# Fitting a nanobody to an acyl-CoA thioester hydrolase

A surface that mixes charge with nonpolar side chains sets a binder two tasks: cover the oily groups closely, and compensate the polar ones for the water they lose. This site on a Moraxellaceae acyl-CoA thioester hydrolase posed both, with an arginine among valines on its strands and a loop carrying glycine and proline nearby.

Target sequence: MRLMWTVQPAYIHQVIVNSTHQDEFGHTNNVAYLQWLEQAAWGHSNALGLDIAAYYRLGCGCVVRKHELNYRLPTYAGDELQIGTWISANDGKLSTTRDYQIIRVADGKTVLTGQTQFVTVDMKTGKPKRMPDEFISAYQVLSA

Starting nanobody (VHH): EVQLVESGGGLVQAGGSLRLSCVASGITSISDFMAWYRQPPGNERDWVATIVGPRLLYADSVKGRFTVSRDNAKNTLYLQMNSLEPEDTATYYCWDYDRDIWGQGTLVTVSS

All structures and binding effects described here were predicted, and experiments might show otherwise. Residues are numbered sequentially along each chain, not by an antibody scheme.

In the starting binder, Ser31 hydrogen-bonded to target Arg65, with which Asp32 and Asp98 formed salt bridges. Phe33 and Val52 lay against the strands, while Trp47, Thr50 and Leu57 met the loop. Each round edited the baseline, meaning the best design so far.

## Round 1: Trp95 to Leu, Tyr97 to Asn, Asp98 to Tyr

This CDR3 variant ranked worse and could not be placed reliably on the target. Trp95 had only grazed target Leu94, but Tyr97 had hydrogen-bonded to target Asp91 and covered Leu94 and Ser95. Removing that ring and the charge of Asp98 may both have hurt.

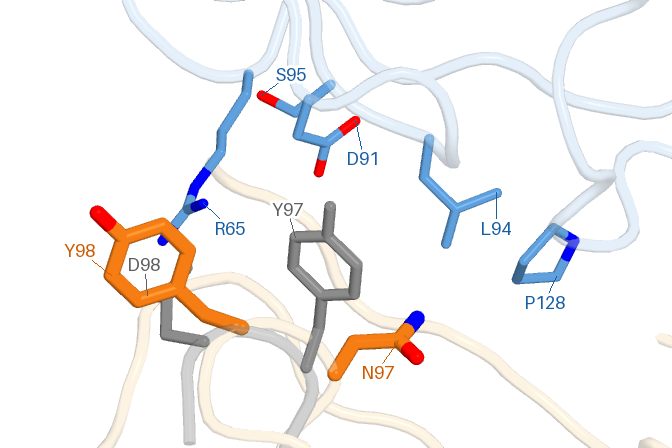
Tyr97 to Asn and Asp98 to Tyr overlaid on the baseline pose near target Arg65, Asp91 and Leu94, with old side chains gray, new ones orange and target residues blue. Throughout, dashed lines are the polar contacts of just the one model drawn; some don't hold up in repeat predictions, and the text doesn't count them.

## Round 2: Leu57 to Phe

With Phe at this CDR2 position, the design ranked far better and became the baseline. Leu had reached only target Gly126, whereas Phe also met Val63 and Thr125. Binder Trp47 gained contact with target Thr125, binder Trp95 met target Pro128, and binder Thr50 hydrogen-bonded to the target's Gly126 backbone. Glycine leaves its backbone exposed, so a flat ring probably seated well there.

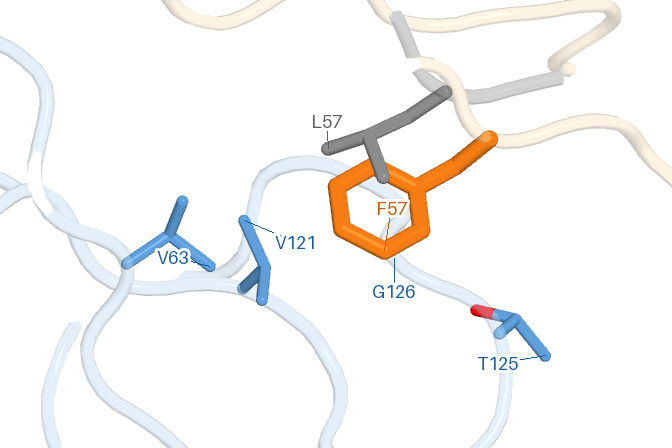
Leu57 to Phe beside target Val63, Thr125 and Gly126.

## Round 3: Phe33 to Asp, Arg55 to Phe, Tyr58 to Asn

These edits together ranked far worse, leaving the pose uncertain. In CDR1, Phe33 had covered target Leu94, Val119 and Pro128. In CDR2, Arg55 had touched target Val63, and Tyr58 had skimmed target Thr125. Burying a carboxylate in a nonpolar patch was a plausible cause, though no edit was isolated.

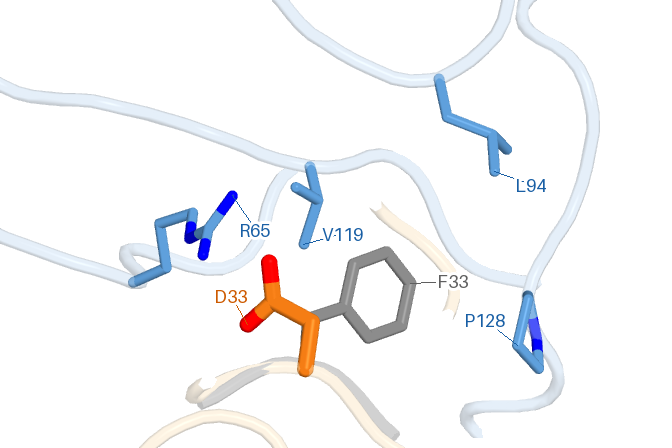
Phe33 to Asp overlaid on the baseline pose near target Leu94, Val119 and Pro128.

## Round 4: Ala35 to Val

Enlarging this CDR1 residue made the design rank far worse. Both side chains merely brushed target Pro128, yet the Thr50 hydrogen bond disappeared, Phe57 left target Thr125, and Trp95 left target Pro128. The added bulk may have displaced its neighbors.

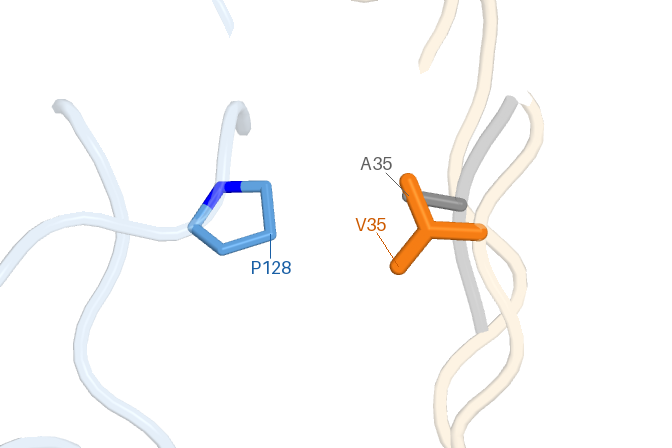
Ala35 to Val near target Pro128.

## Round 5: Phe57 to Met

Met ranked far worse. It kept target Gly126 but exchanged Val63 and Thr125 for Val121. Binder Val52 also lost target Val63, and the Thr50 hydrogen bond broke. A flexible hydrophobic chain apparently could not replace a rigid ring.

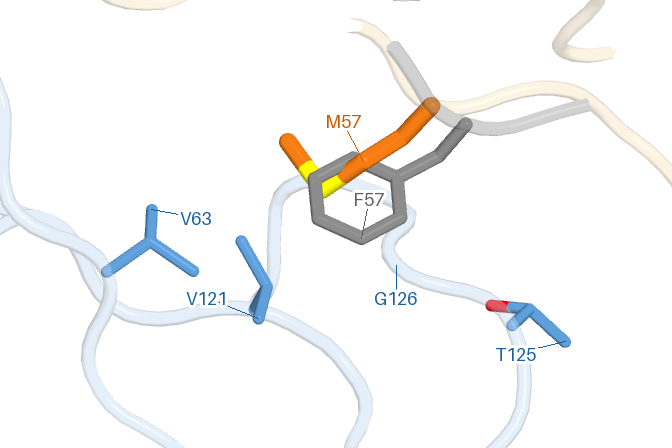
Phe57 to Met among target Val63, Val121, Thr125 and Gly126.

## Round 6: Asp32 to Glu

The longer acid in CDR1 ranked worse. Glu preserved the salt bridge to target Arg65 but lost Asp's close packing against it, suggesting that reach mattered alongside charge.

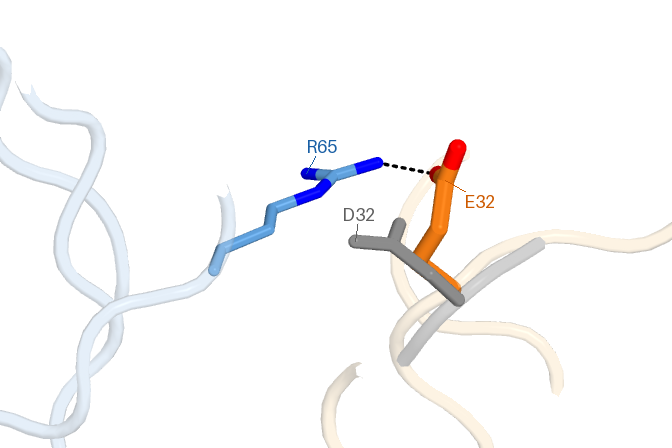
Asp32 to Glu beside target Arg65.

## Round 7: Thr50 to Tyr, Arg55 to Trp, Tyr58 to Gln

This CDR2 combination ranked far worse, and no dependable pose emerged. Thr50 had fitted against target Gly126 and Pro128, where Tyr may have been too large. Changes at the contacts with target Val63 and Thr125 could also have contributed.

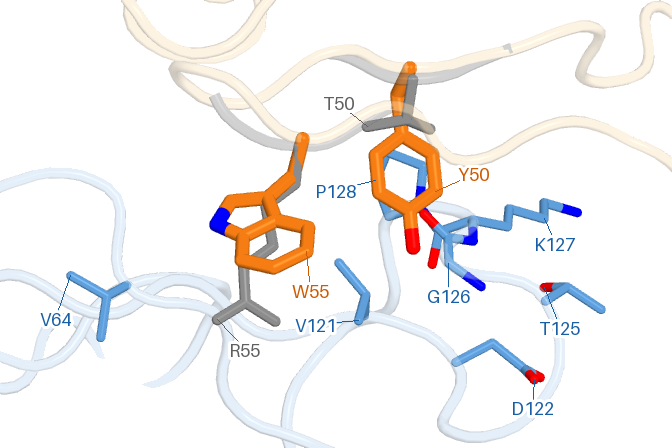
Thr50 to Tyr and Arg55 to Trp overlaid on the baseline pose near target Val64, Gly126 and Pro128.

## Round 8: Phe57 to Tyr

One added hydroxyl was enough for the design to rank far worse. Phe had rested on target Val63, Thr125 and Gly126, but the variant's contacts could not be assigned. The hydroxyl perhaps lacked room or a hydrogen-bond partner.

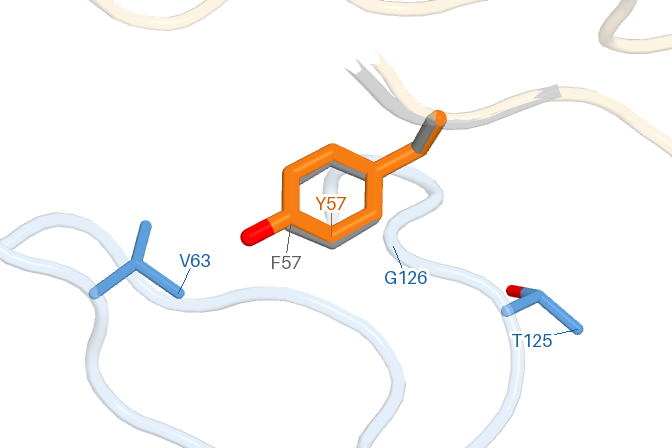
Phe57 to Tyr with target Val63, Thr125 and Gly126.

## Round 9: Thr50 to Ile

The Ile variant ranked far worse and had no trustworthy placement. Ile kept Thr's branching but added bulk near target Pro128 and removed the hydroxyl available to the target's Gly126 backbone. Either change might explain the result.

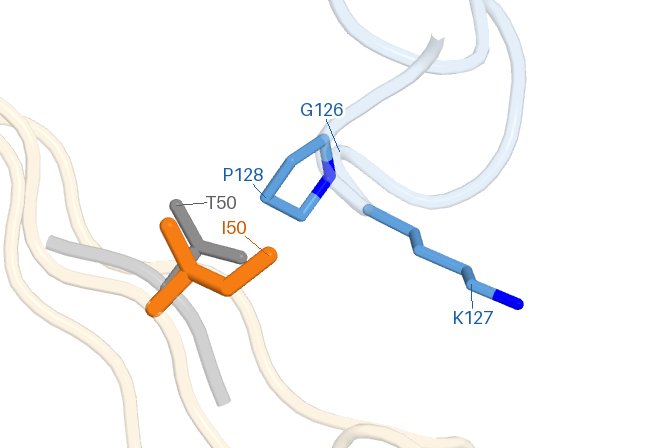
Thr50 to Ile overlaid on the baseline pose near target Gly126, Lys127 and Pro128.

## Round 10: Val52 to Ile, Pro54 to Glu, Trp95 to Tyr

These edits together ranked far better and joined Phe57 in the baseline. In CDR2, Ile52 touched target Val63, Arg65 and Val119, as Val had, while neither residue at position 54 made lasting contact. In CDR3, Tyr95 gave up Trp's contacts with target Leu94 and Pro128.

Binder Tyr97 gained target Pro128 but lost its hydrogen bond to target Asp91. The Thr50 hydrogen bond also went, as did Phe57's contact with target Thr125. Ile may have filled its space more fully, but the contacts did not clearly explain the gain or single out an edit.

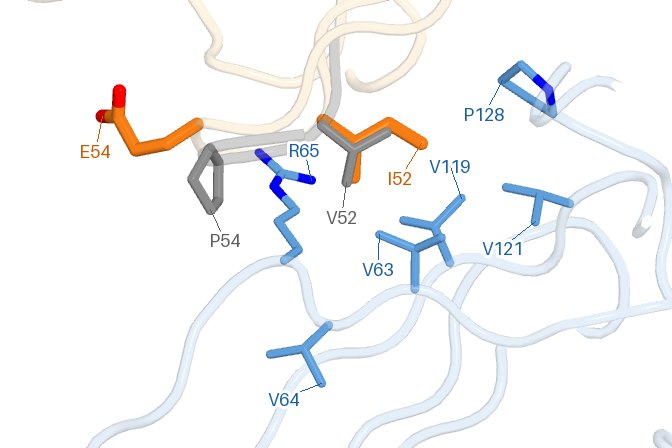
Val52 to Ile and Pro54 to Glu with target Val63, Arg65 and Val119.

## Round 11: Ile52 to Val, Phe57 to Leu, Tyr95 to Trp

Restoring these starting residues gave a design that ranked far worse. Val52 kept Ile's partners, but Leu57 only grazed target Gly126, and Trp95 only grazed target Leu94. Binder Phe33 and Tyr97 both left target Pro128, although Tyr97 recovered its hydrogen bond. Glu54, the sole remaining difference from the start, evidently could not sustain the gains alone.

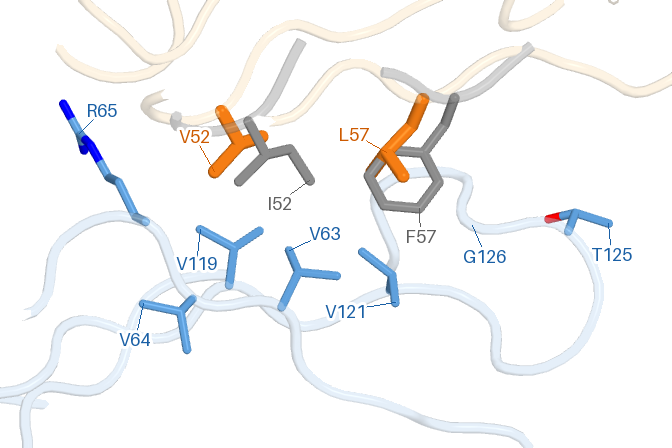
Ile52 to Val and Phe57 to Leu with target Val63, Val119 and Gly126.

## Round 12: Phe33 to Ile, Ile52 to Asn, Phe57 to Ile

The resulting design ranked far worse, with its position on the target unresolved. The old side chains had spanned target Val63, Leu94, Val119 and the loop. Removing two rings and adding a polar amide probably disrupted that nonpolar cover.

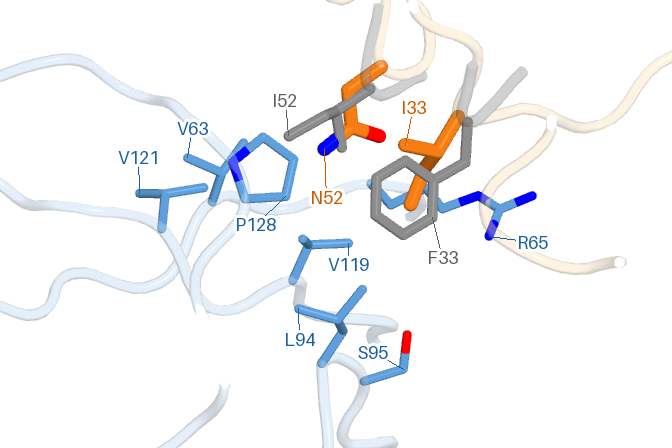
Phe33 to Ile and Ile52 to Asn overlaid on the baseline pose near target Val63, Leu94 and Val119.

## Round 13: Phe57 to Leu

Made alone, this reversion ranked far worse. Leu lost target Val63 and only skimmed Gly126 and Lys127, while binder Trp47 lost target Thr125. A new hydrogen bond from binder Arg55 to the target's Val64 backbone did not compensate, again suggesting a need for the ring.

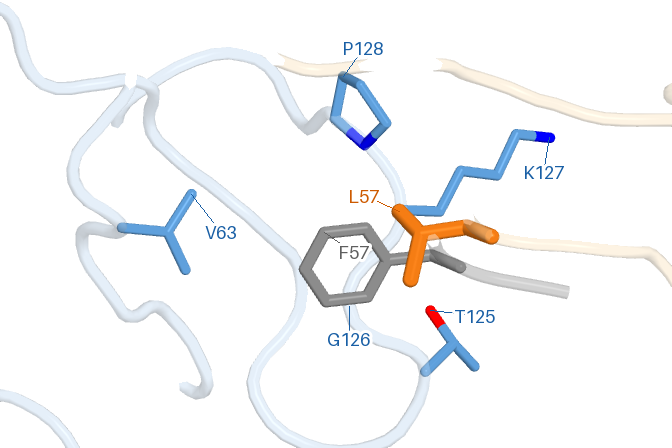
Phe57 to Leu near target Val63, Gly126 and Lys127.

## Round 14: Ile52 to Leu

The isomer ranked worse. Leu retained target Arg65 and Val119 but lost Val63, although binder Arg55 again bonded to the target's Val64 backbone. With size unchanged, the position of the branch likely mattered.

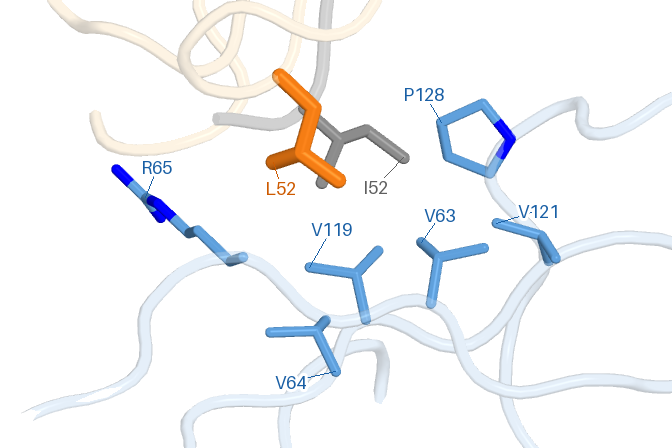
Ile52 to Leu among target Val63, Arg65 and Val119.

## Round 15: Ile52 to His

With His, the design ranked far worse and yielded no convincing pose. A polar ring presumably fitted poorly where Ile had nestled among target Val63, Arg65 and Val119.

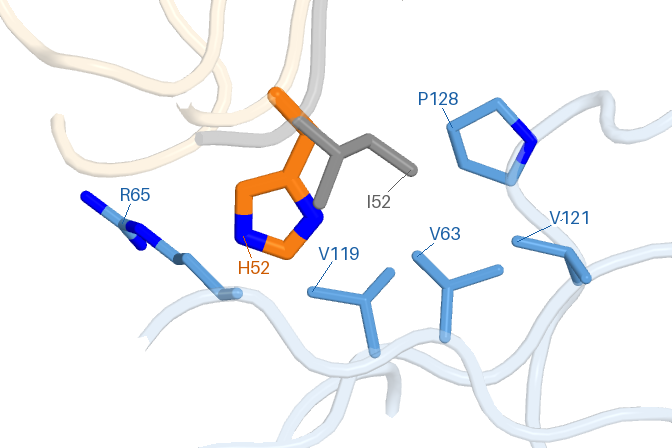
Ile52 to His overlaid on the baseline pose near target Val63, Arg65 and Val119.

## Round 16: Phe57 to Lys

Lys ranked far worse, and its contacts remained uncertain. It replaced the ring on target Val63 and Gly126 with a flexible, charged chain that was probably costly to bury.

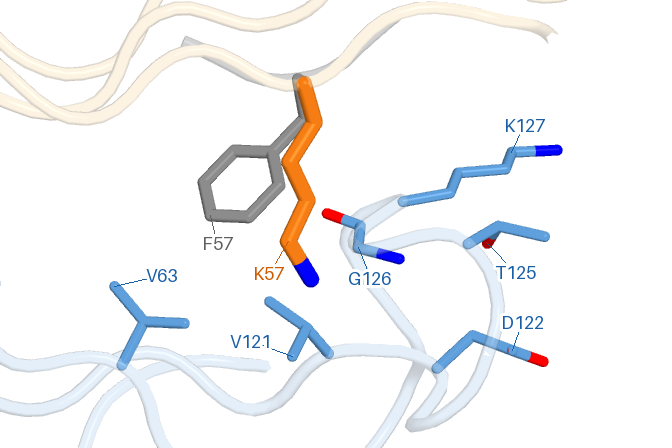
Phe57 to Lys overlaid on the baseline pose near target Val63, Gly126 and Lys127.

## Round 17: Asp32 to Glu, Thr50 to Glu, Gly53 to Val

This set ranked far worse and gave no reliable structure for the complex. Glu32 had already been unfavorable alone. In CDR2, Glu50 may have forced a charge against target Pro128, and Val53 added bulk where Gly had brushed target Arg65. Their effects could not be separated.

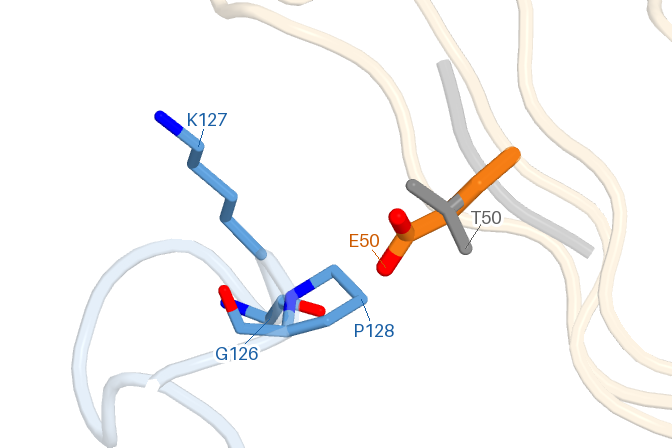
Thr50 to Glu overlaid on the baseline pose near target Gly126, Lys127 and Pro128.

## The resulting design and the target's preferences

The best design came from round 10 and ranked far better than the start, with a confidently predicted interface. It carried Val52 to Ile, Pro54 to Glu, Leu57 to Phe and Trp95 to Tyr.

Final sequence: EVQLVESGGGLVQAGGSLRLSCVASGITSISDFMAWYRQPPGNERDWVATIIGERLFYADSVKGRFTVSRDNAKNTLYLQMNSLEPEDTATYYCYDYDRDIWGQGTLVTVSS

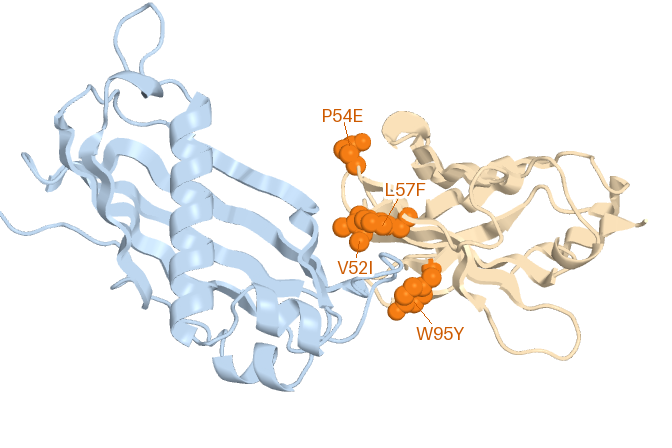
The final complex, with the target pale blue, the binder pale orange and side chains that differ from the start as orange spheres.

The predictions favored close nonpolar packing flanked by acids. The clearest preference was for Phe at binder position 57, over target Val63 and Gly126, followed by Ile at position 52, against target Val63, Arg65 and Val119. Binder Phe33 and Tyr97 supplied aromatic cover for target Leu94 and Pro128, though neither was edited alone. Small Thr50 and framework Trp47 met the loop, Arg55 lay against target Val63, and Asp32 and Asp98 paired with target Arg65, with the shorter acid preferred at 32.

The predictions disfavored aliphatic, hydroxylated or charged replacements at binder position 57, polar residues or shifted branching at 52, and added bulk at 35 or 50. Side-chain fit appeared to matter more to predicted binding than extra hydrogen bonds did.